# Fitting an antibody to a helix and loop on a bacterial lipoprotein

How can one antibody surface cover exposed hydrophobic side chains while satisfying the charged and polar groups beside them? This site on a lipoprotein from Enterobacterales poses that problem where a helix runs into a loop next to strands. The gains and losses described here, like the structures, are computed rather than measured.

Target sequence: MKRTILLVLITASLLLAGCGEKTPKCGSDDAKKLVVDIARKTIEKAMTLDKDVRITVENVRTISHESGLDVYQCAADLTFTKPGLKNSLPITYRVQKTDEGKGLFYINVSGL

Starting antibody Fv: VH: QITLKESGPTLVKPTQTLTLTCTFSGFSLAGVLVAASWIRQPPGKALEWLASILLLDMKYYNPSLKSRLTVTKDTSKNQVVLTMTNMDPVDTATYYCARIEHRALAYWGQGTLVTVSS VL: DIQMTQSPSSLSTSVGDRVTITCRASQDIRNYLAWYQQKPGKAPKLLIYDASSLQSGVASRFSGSGSGTDFTFTISSLQPEDVATYFCQQGYSTPLTFGQGTKLEIK

Computed backbone of the complex, before any changes:
């Protein structure tokens, strides 16, 4: 049974240089940073992470880009690293702009 | 529905190593980030947290017992295993496994009483 | 380690009465406090998480409040099936720690 509804609206910075009309690509720093933030928040609901754990988004693949809506469907490995441990979890995520704020984007992550 | 069940010996002699297994049903340890925990309760006394393991093999131990505890997972069997070395009569307790949600122990096994006696 | 001090240690009251139990943490734990019910020979049952959030399937007569170091658990109208031991647990940091419990009885 999958219960993967982690809808996080993050205000993408209005600092998207006034050129933030396009949806961030799957492998962009903005998309990866938000995916990491969502994952960290989800895990922290259960327990405090060790301070030396790093979370990275690796092996990013664009599965599809629906050009009409400017929506990306993405796949990646969510990698957890600390001294003596490296493990990865396959995830998918969808990146799309919101109708409300210019430069704002929205990520839904599955596989957590 | 999610269920947890503890299994293992109910009688252990002093100095022996206790091994307890928690089996999950209705939920998979693979592909989900979840904290599984071990807790014990001596008869008539307060609960004591022993250890937790996240699915990605991150482990947390009660500092007062850390040298005696090992927690591991086996995702192919949907199990979490606790090992506790050098058992003593003061370790007699009901041992529970539980799943953490919202920093709380939301789902519990039925518990297993482990008696440590000569 | 964060110590959890619970009061009272036991309580005897009548069906229909309001029950109040308190829990104090030795340091600020924000709202990361849970309340449990435990009946003899049974595993604990989670009632309240995040200080005031009701766990799914738990009766609405149970409630919790507080933040920081001082927390309160309330049964608005005691029912016969509520006879049990109640205890708090902090989830702020490891080691997770528990109150010693409050034994609730009916007169």
């Amino acid at each position: 049974m999958k219960r993967t509804i982690l809808l996080v609206l993050i205000t993408a910075s209005l600092l998207l240089a006034g050129c933030g009309e396009k949806t961030p690509k799957c492998g962009s720093d903005d998309a990866k940073k938000l995916v990491v933030d969502i994952a960290r928040k989800t895990i922290e609901k259960a327990m405090t992470l060790d301070k030396d754990v790093r979370i990275t988004v690796e092996n990013v693949r664009t599965i599809s880009h629906e050009s009409g809506l400017d929506v990306y469907q993405c796949a990646a490995d969510l990698t957890f690293t600390k001294p003596g441990l490296k493990n990865s979890l396959p995830i998918t995520y969808r990146v799309q702009k919101t109708d409300e704020g210019k430069g704002l984007f929205y990520i839904n992550v599955s596989g957590l | 529905q999610i269920t947890l069940k503890e299994s293992g010996p109910t009688l252990v002699k002093p100095t022996q190593t206790l091994t307890l297994t928690c089996t999950f049903s209705g939920f998979s340890l693979a592909g989900v980030l979840v904290a599984a925990s071990w807790i014990r309760q001596p008869p008539g006394k307060a609960l004591e947290w022993l250890a937790s393991i996240l699915l990605l093999d991150m482990k947390y131990y009660n500092p007062s017992l850390k040298s005696r505890l090992t927690v591991t997972k086996d995702t192919s069997k949907n199990q979490v295993v606790l090992t506790m070395t050098n058992m003593d009569p003061v370790d007699t307790a009901t041992y529970y496994c539980a799943r953490i949600e919202h920093r709380a122990l939301a789902y519990w096994g039925q518990g297993t009483l482990v008696t440590v006696s000569s | 380690d964060i110590q959890m001090t619970q009061s009272p240690s036991s309580l005897s009251t009548s069906v229909g009465d309001r029950v109040t139990i308190t829990c104090r943490a030795s340091q600020d734990i924000r709202n990361y406090l849970a309340w449990y019910q435990q009946k003899p020979g049974k595993a604990p049952k989670l009632l309240i998480y995040d200080a005031s959030s009701l766990q799914s399937g738990v009766a609405s007569r149970f409630s919790g409040s507080g933040s920081g170091t001082d927390f309160t658990f309330t049964i608005s109208s005691l029912q016969p099936e509520d006879v049990a031991t109640y205890f708090c647990q902090q989830g702020y940091s490891t080691p997770l720690t528990f109150g010693q419990g409050t034994k609730l009885e009916i007169k």

HC and LC mark the antibody's heavy and light chains, each numbered sequentially, and residues without a prefix belong to the target. The site includes the helix T42–A46, the loop from M47 to V53, strand residues from F80 to L89, and the terminal L112. Each trial edits the parent, meaning the best design so far.

## Trial 1

What happens with HC A35→G in CDR-H1 and HC H102→G in CDR-H3?

Result: The pair is computed to be unfavorable. In the parent, HC A35 has no steady contact, while HC H102 forms a backbone-to-backbone hydrogen bond with K45. Glycine could keep that bond but may loosen the loop. The variant cannot be placed reliably, so this remains an inference.

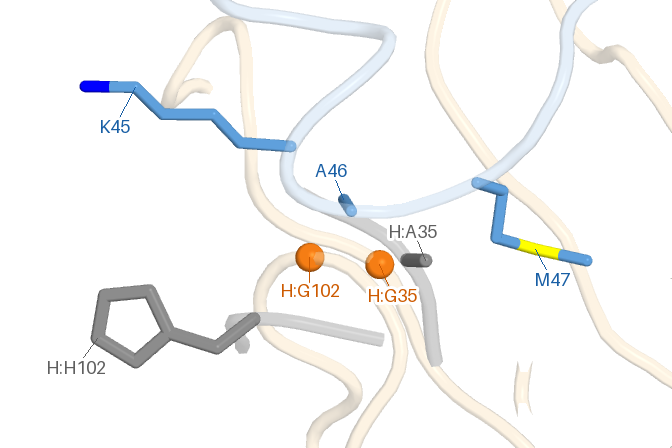
HC H102→G and HC A35→G are overlaid on the parent's pose near K45, A46 and M47, with old side chains gray, new ones orange and target residues blue. These views use one predicted model apiece and draw its polar contacts as dashes; some don't hold up in repeat predictions, and the text doesn't count them.

## Trial 2

How do HC G31→P, HC V32→A and HC R103→N fare together?

Result: They are predicted to be damaging. The parent's HC R103, in CDR-H3, forms a salt bridge with E44 and hydrogen bonds with T48 and the E44 and K45 backbones. HC V32 grazes L112, and HC G31 has no steady partner. Asparagine lacks arginine's reach and charge, but with combined edits and no dependable pose, the cause stays open.

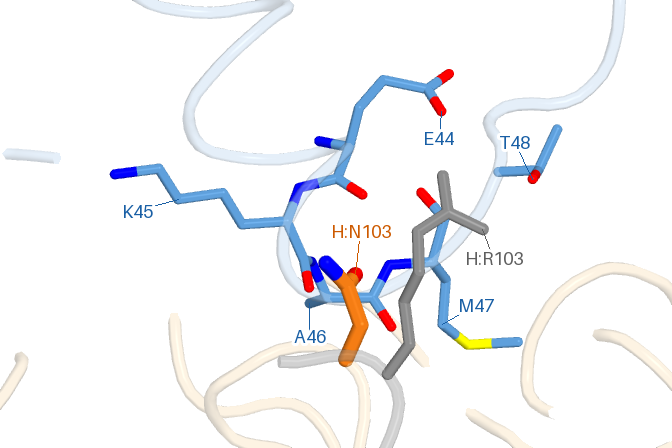
HC R103→N is overlaid on the parent's pose beside E44–T48.

## Trial 3

What follows from HC L56→F in CDR-H2 with HC R103→Y?

Result: A much weaker binder is expected. HC L56 normally lies against F80 and N87, and its backbone hydrogen-bonds to N87. Aromatic rings might fit poorly there or at the helix end, although the variant's position is too uncertain to tell.

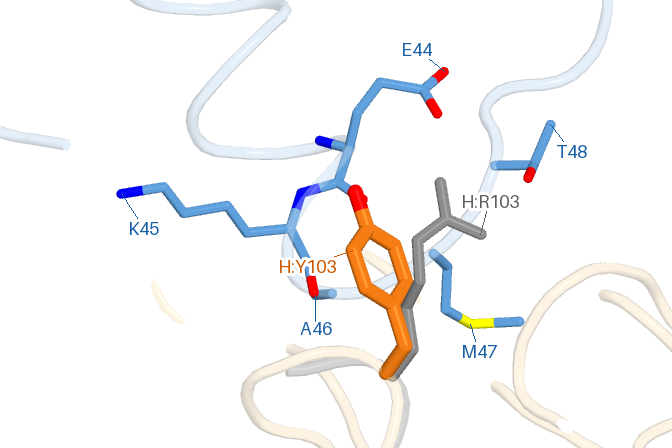
HC R103→Y appears on the parent's pose with E44–T48.

## Trial 4

What does HC R103→Y do alone?

Result: It is computed to be strongly unfavorable. No reliable pose emerges, but a rigid, neutral ring probably cannot reproduce arginine's polar contacts with E44 and T48. This edit could explain trial 3, leaving the effect of HC L56→F unknown.

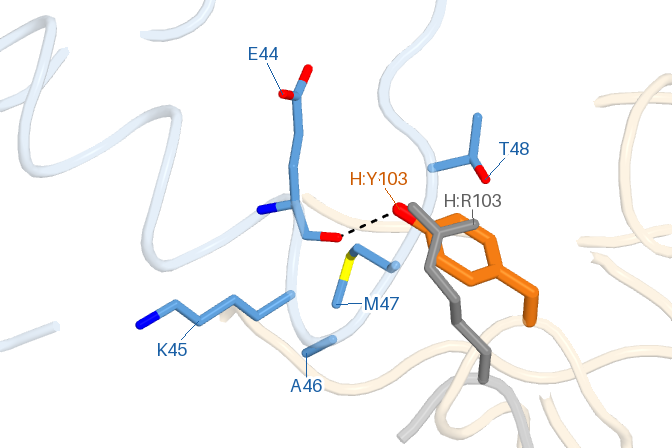
HC R103→Y is shown beside E44–T48.

## Trial 5

What is the effect of HC H102→Y with HC R103→I?

Result: The combination is predicted to be severely damaging. Both original residues hydrogen-bond to the K45 backbone, and the new contacts are undetermined. Branched, nonpolar isoleucine offers no side-chain hydrogen bonds, a plausible cost that cannot be separated from the tyrosine's effect.

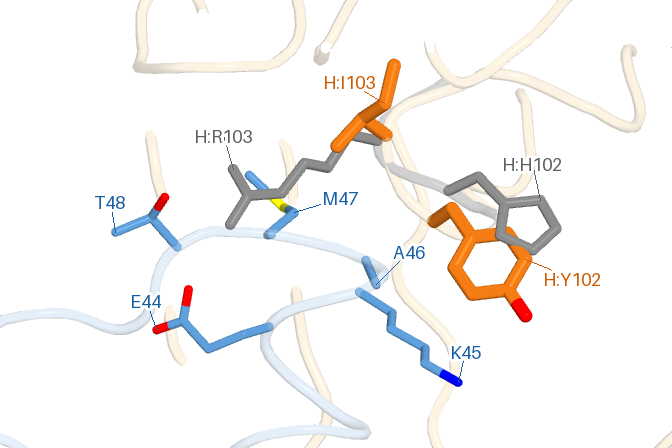
HC R103→I and HC H102→Y are laid onto the parent's pose near E44–T48.

## Trial 6

How does the design respond to HC S52→P in CDR-H2 and LC Y92→F in CDR-L3?

Result: This variant is expected to be a weaker binder. In the parent, HC S52 touches M47, and the LC Y92 backbone hydrogen-bonds to T48. Phenylalanine could preserve that bond, so distortion by proline is a reasonable suspicion, though no trustworthy pose supports it.

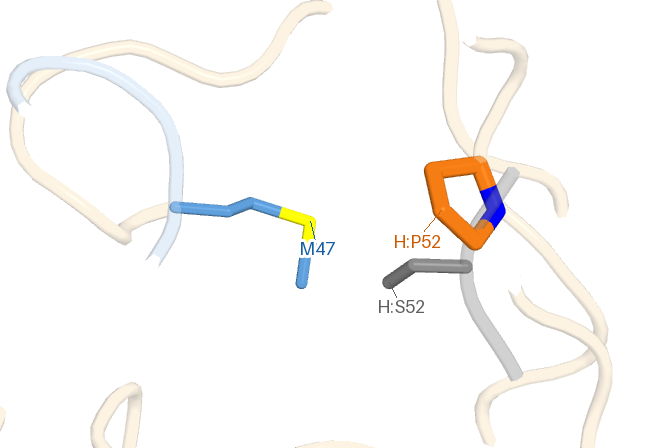
HC S52→P is shown next to M47.

## Trial 7

What comes of HC M58→I in CDR-H2 and HC A104→S in CDR-H3?

Result: The pair is computed to be favorable, and both edits enter the parent. HC M58 contacts L49, whereas its replacement rests against F80 and L85. HC 104 has no steady contact before or after. Isoleucine may suit the hydrophobic strand surface, but the serine could contribute indirectly.

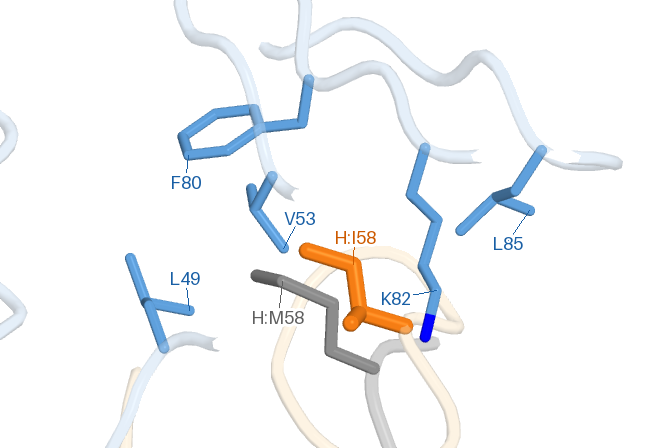
HC M58→I is shown among L49, V53, F80, K82 and L85.

## Trial 8

How do HC A35→F, HC R103→Y and LC T94→H compare with this parent?

Result: Together they are predicted to be highly damaging. In the current parent, HC A35 and HC R103 touch M47, and the arginine also hydrogen-bonds to T48 and the A46 backbone. LC T94 hydrogen-bonds to D50. The variant has no dependable placement, but trial 4 suggests that the tyrosine could suffice for the loss.

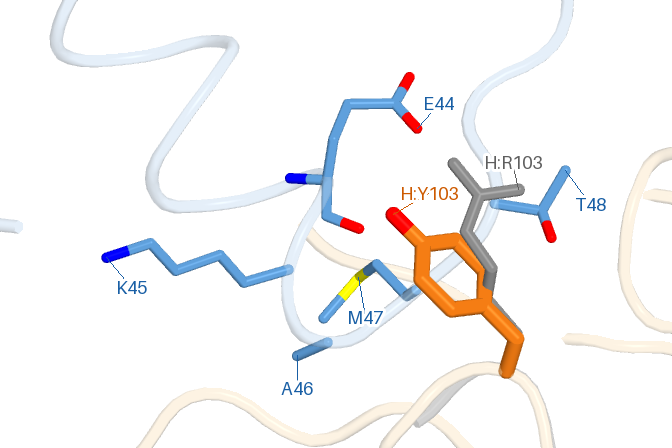
HC R103→Y is superimposed on the parent's pose near E44–T48.

## Trial 9

What happens when HC G31→A accompanies LC G91→A and LC L96→Y in CDR-L3?

Result: A much stronger binder is expected, and all three edits carry forward. LC Y96 lies against T48, where leucine has no steady contact. LC 91 keeps its backbone hydrogen bond to T48, and HC 31 still lacks a partner. The ring may cover T48 better while the alanines stiffen their loops, but no contribution is isolated.

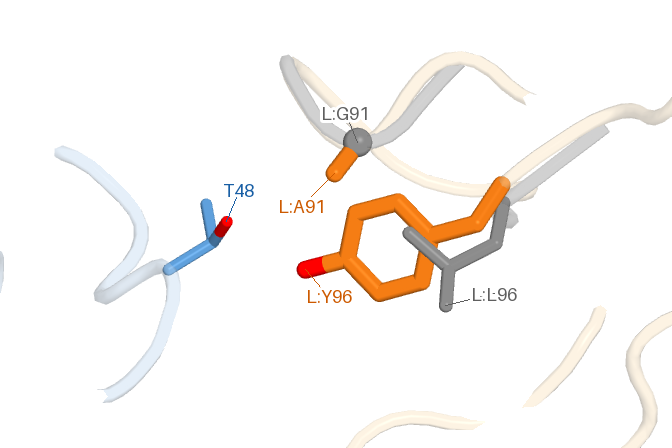
LC G91→A and LC L96→Y are shown with T48.

## Trial 10

What does HC V32→S change in CDR-H1?

Result: The edit is computed to be unfavorable. Valine now contacts both L89 and L112, while serine retains only L89. A smaller, polar side chain probably covers these leucines less effectively.

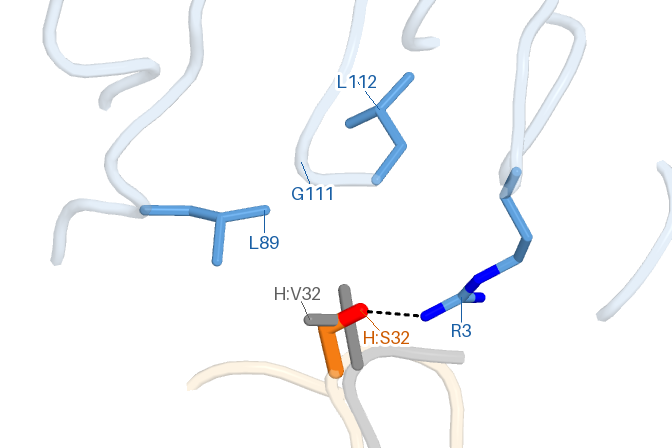
HC V32→S is shown near R3, L89, G111 and L112.

## Trial 11

How does LC T94→Y fare in CDR-L3?

Result: It is predicted to be advantageous and joins the parent. Threonine has no steady contact at this stage. Tyrosine reaches T48 and D50 and hydrogen-bonds to the T48 backbone, suggesting that a ring with a polar tip suits this loop. Elsewhere, HC I58 gains contact with V53, and HC Y60 meets D52 and hydrogen-bonds to it.

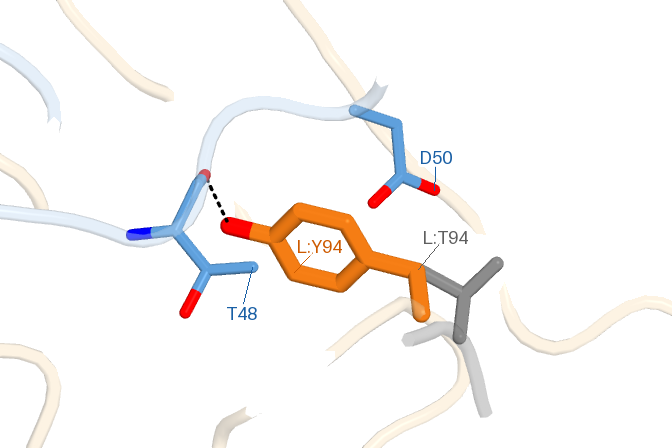
LC T94→Y is shown with T48 and D50, the earlier binder overlaid on the new pose.

## Trial 12

What follows from HC A35→G with HC I58→F?

Result: The variant is expected to be a weaker binder. Glycine only brushes M47, against which alanine sits closely. Phenylalanine keeps isoleucine's partners and adds K82, but the HC K59 backbone loses its hydrogen bond to K82, and HC Y60 loses D52. These losses may outweigh new contacts from HC L33 to A46 and HC R103 to T48. Either edit could be responsible.

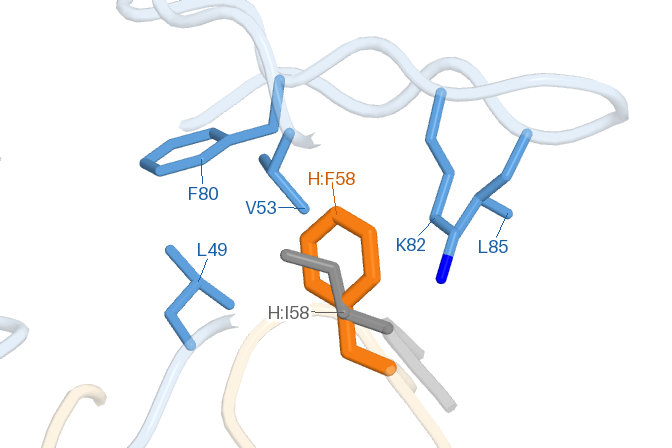
HC I58→F is shown among L49, V53, F80, K82 and L85.

## Trial 13

What do HC H102→Y, LC S93→F and LC Y96→R do together?

Result: They are computed to be strongly unfavorable. In the parent, HC H102 pairs with the A46 backbone, LC S93 skims T48 and D50, and LC Y96 both covers and hydrogen-bonds to T48. Losing that ring may matter, but the variant's contacts cannot be established.

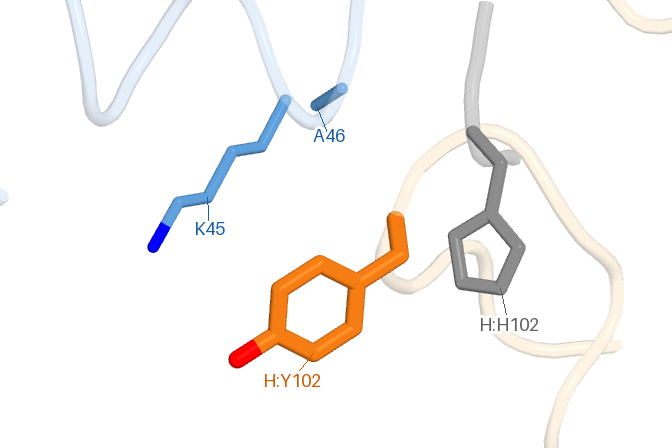
HC H102→Y is shown beside K45 and A46.

## Trial 14

What is the effect of HC R103→A, LC S93→Y and LC Y94→S?

Result: The set is predicted to be severely damaging. HC A103 keeps the A46 backbone bond and M47 contact but loses E44 and T48. LC S94 gives up T48 and only grazes D50, which LC Y93 now contacts. The LC Y96 hydrogen bond to T48 also disappears, as does packing of HC I58 with L49 and HC Y60 with D52. The shorter side chains probably leave T48 poorly enclosed.

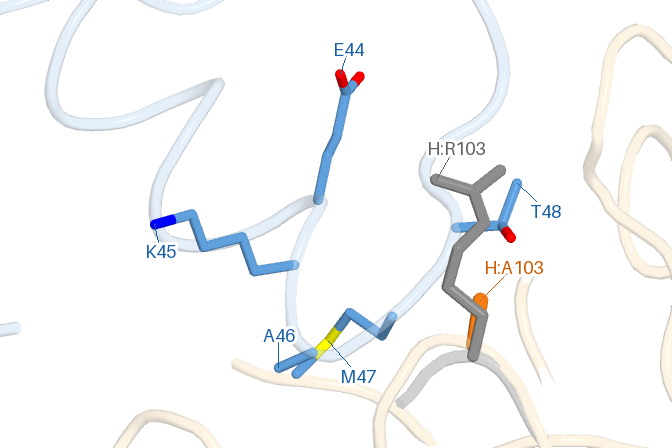
HC R103→A is shown alongside E44–T48.

## Trial 15

How does HC Y60→W behave in CDR-H2?

Result: This design is expected to be a much weaker binder. Tyrosine hydrogen-bonds to D52 and the D50 backbone. Tryptophan touches D50 and K82 but makes neither bond, and HC I58 loses L49. The acidic loop appears to need tyrosine's hydroxyl and shape more than a larger ring.

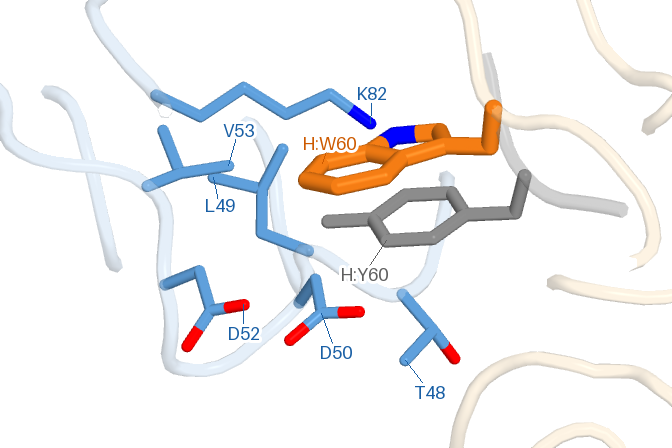
HC Y60→W is shown with T48, L49, D50, D52, V53 and K82.

## Trial 16

What comes of HC E101→I in CDR-H3 with LC Y96→T?

Result: The pair is computed to be highly unfavorable. HC E101 has only marginal contact with A46, whereas LC Y96 engages T48 closely. Threonine may be too short to replace it, though an uncertain pose and the simultaneous loss of a charge prevent a firm explanation.

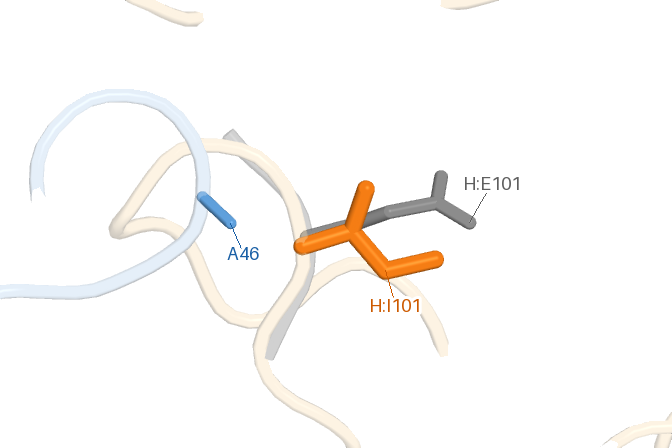
HC E101→I is overlaid on the parent's pose near A46.

## The resulting design and the target's preferences

The best design comes from trial 11 and is expected to be a much stronger binder than the start. It carries HC G31→A, HC M58→I, HC A104→S, LC G91→A, LC T94→Y and LC L96→Y.

Final antibody Fv: VH: QITLKESGPTLVKPTQTLTLTCTFSGFSLAAVLVAASWIRQPPGKALEWLASILLLDIKYYNPSLKSRLTVTKDTSKNQVVLTMTNMDPVDTATYYCARIEHRSLAYWGQGTLVTVSS VL: DIQMTQSPSSLSTSVGDRVTITCRASQDIRNYLAWYQQKPGKAPKLLIYDASSLQSGVASRFSGSGSGTDFTFTISSLQPEDVATYFCQQAYSYPYTFGQGTKLEIK

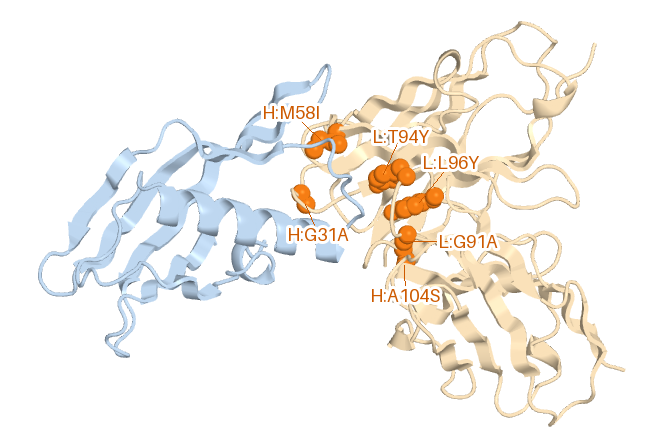
The whole complex shows the target in pale blue and the antibody in pale orange, with side chains that differ from the start as orange spheres.

The predictions favor aliphatic side chains over the hydrophobic surface. HC V32 covers L89 and L112, while HC I58 meets L49, V53, F80 and L85. HC L55 and HC L56 adjoin F80, and HC L33, HC A35, HC L54 and HC I100 surround M47. Among these, only HC V32 is tested alone.

Along the polar helix end and loop, they favor long side chains that combine packing with hydrogen bonding: arginine at HC 103 toward E44 and T48, tyrosine at HC 60 toward D50 and D52, and tyrosines at LC 94 and LC 96 around T48. Backbone hydrogen bonds from HC L56, HC K59, HC H102 and LC A91 suggest that loop shape matters too.

The clearest things to avoid are tyrosine at HC 103, tryptophan at HC 60 and serine at HC 32. On the less direct evidence of combined edits, the predictions also disfavor glycine at HC 35, proline at HC 52, other substitutes for HC R103, and replacing HC H102 or LC Y96.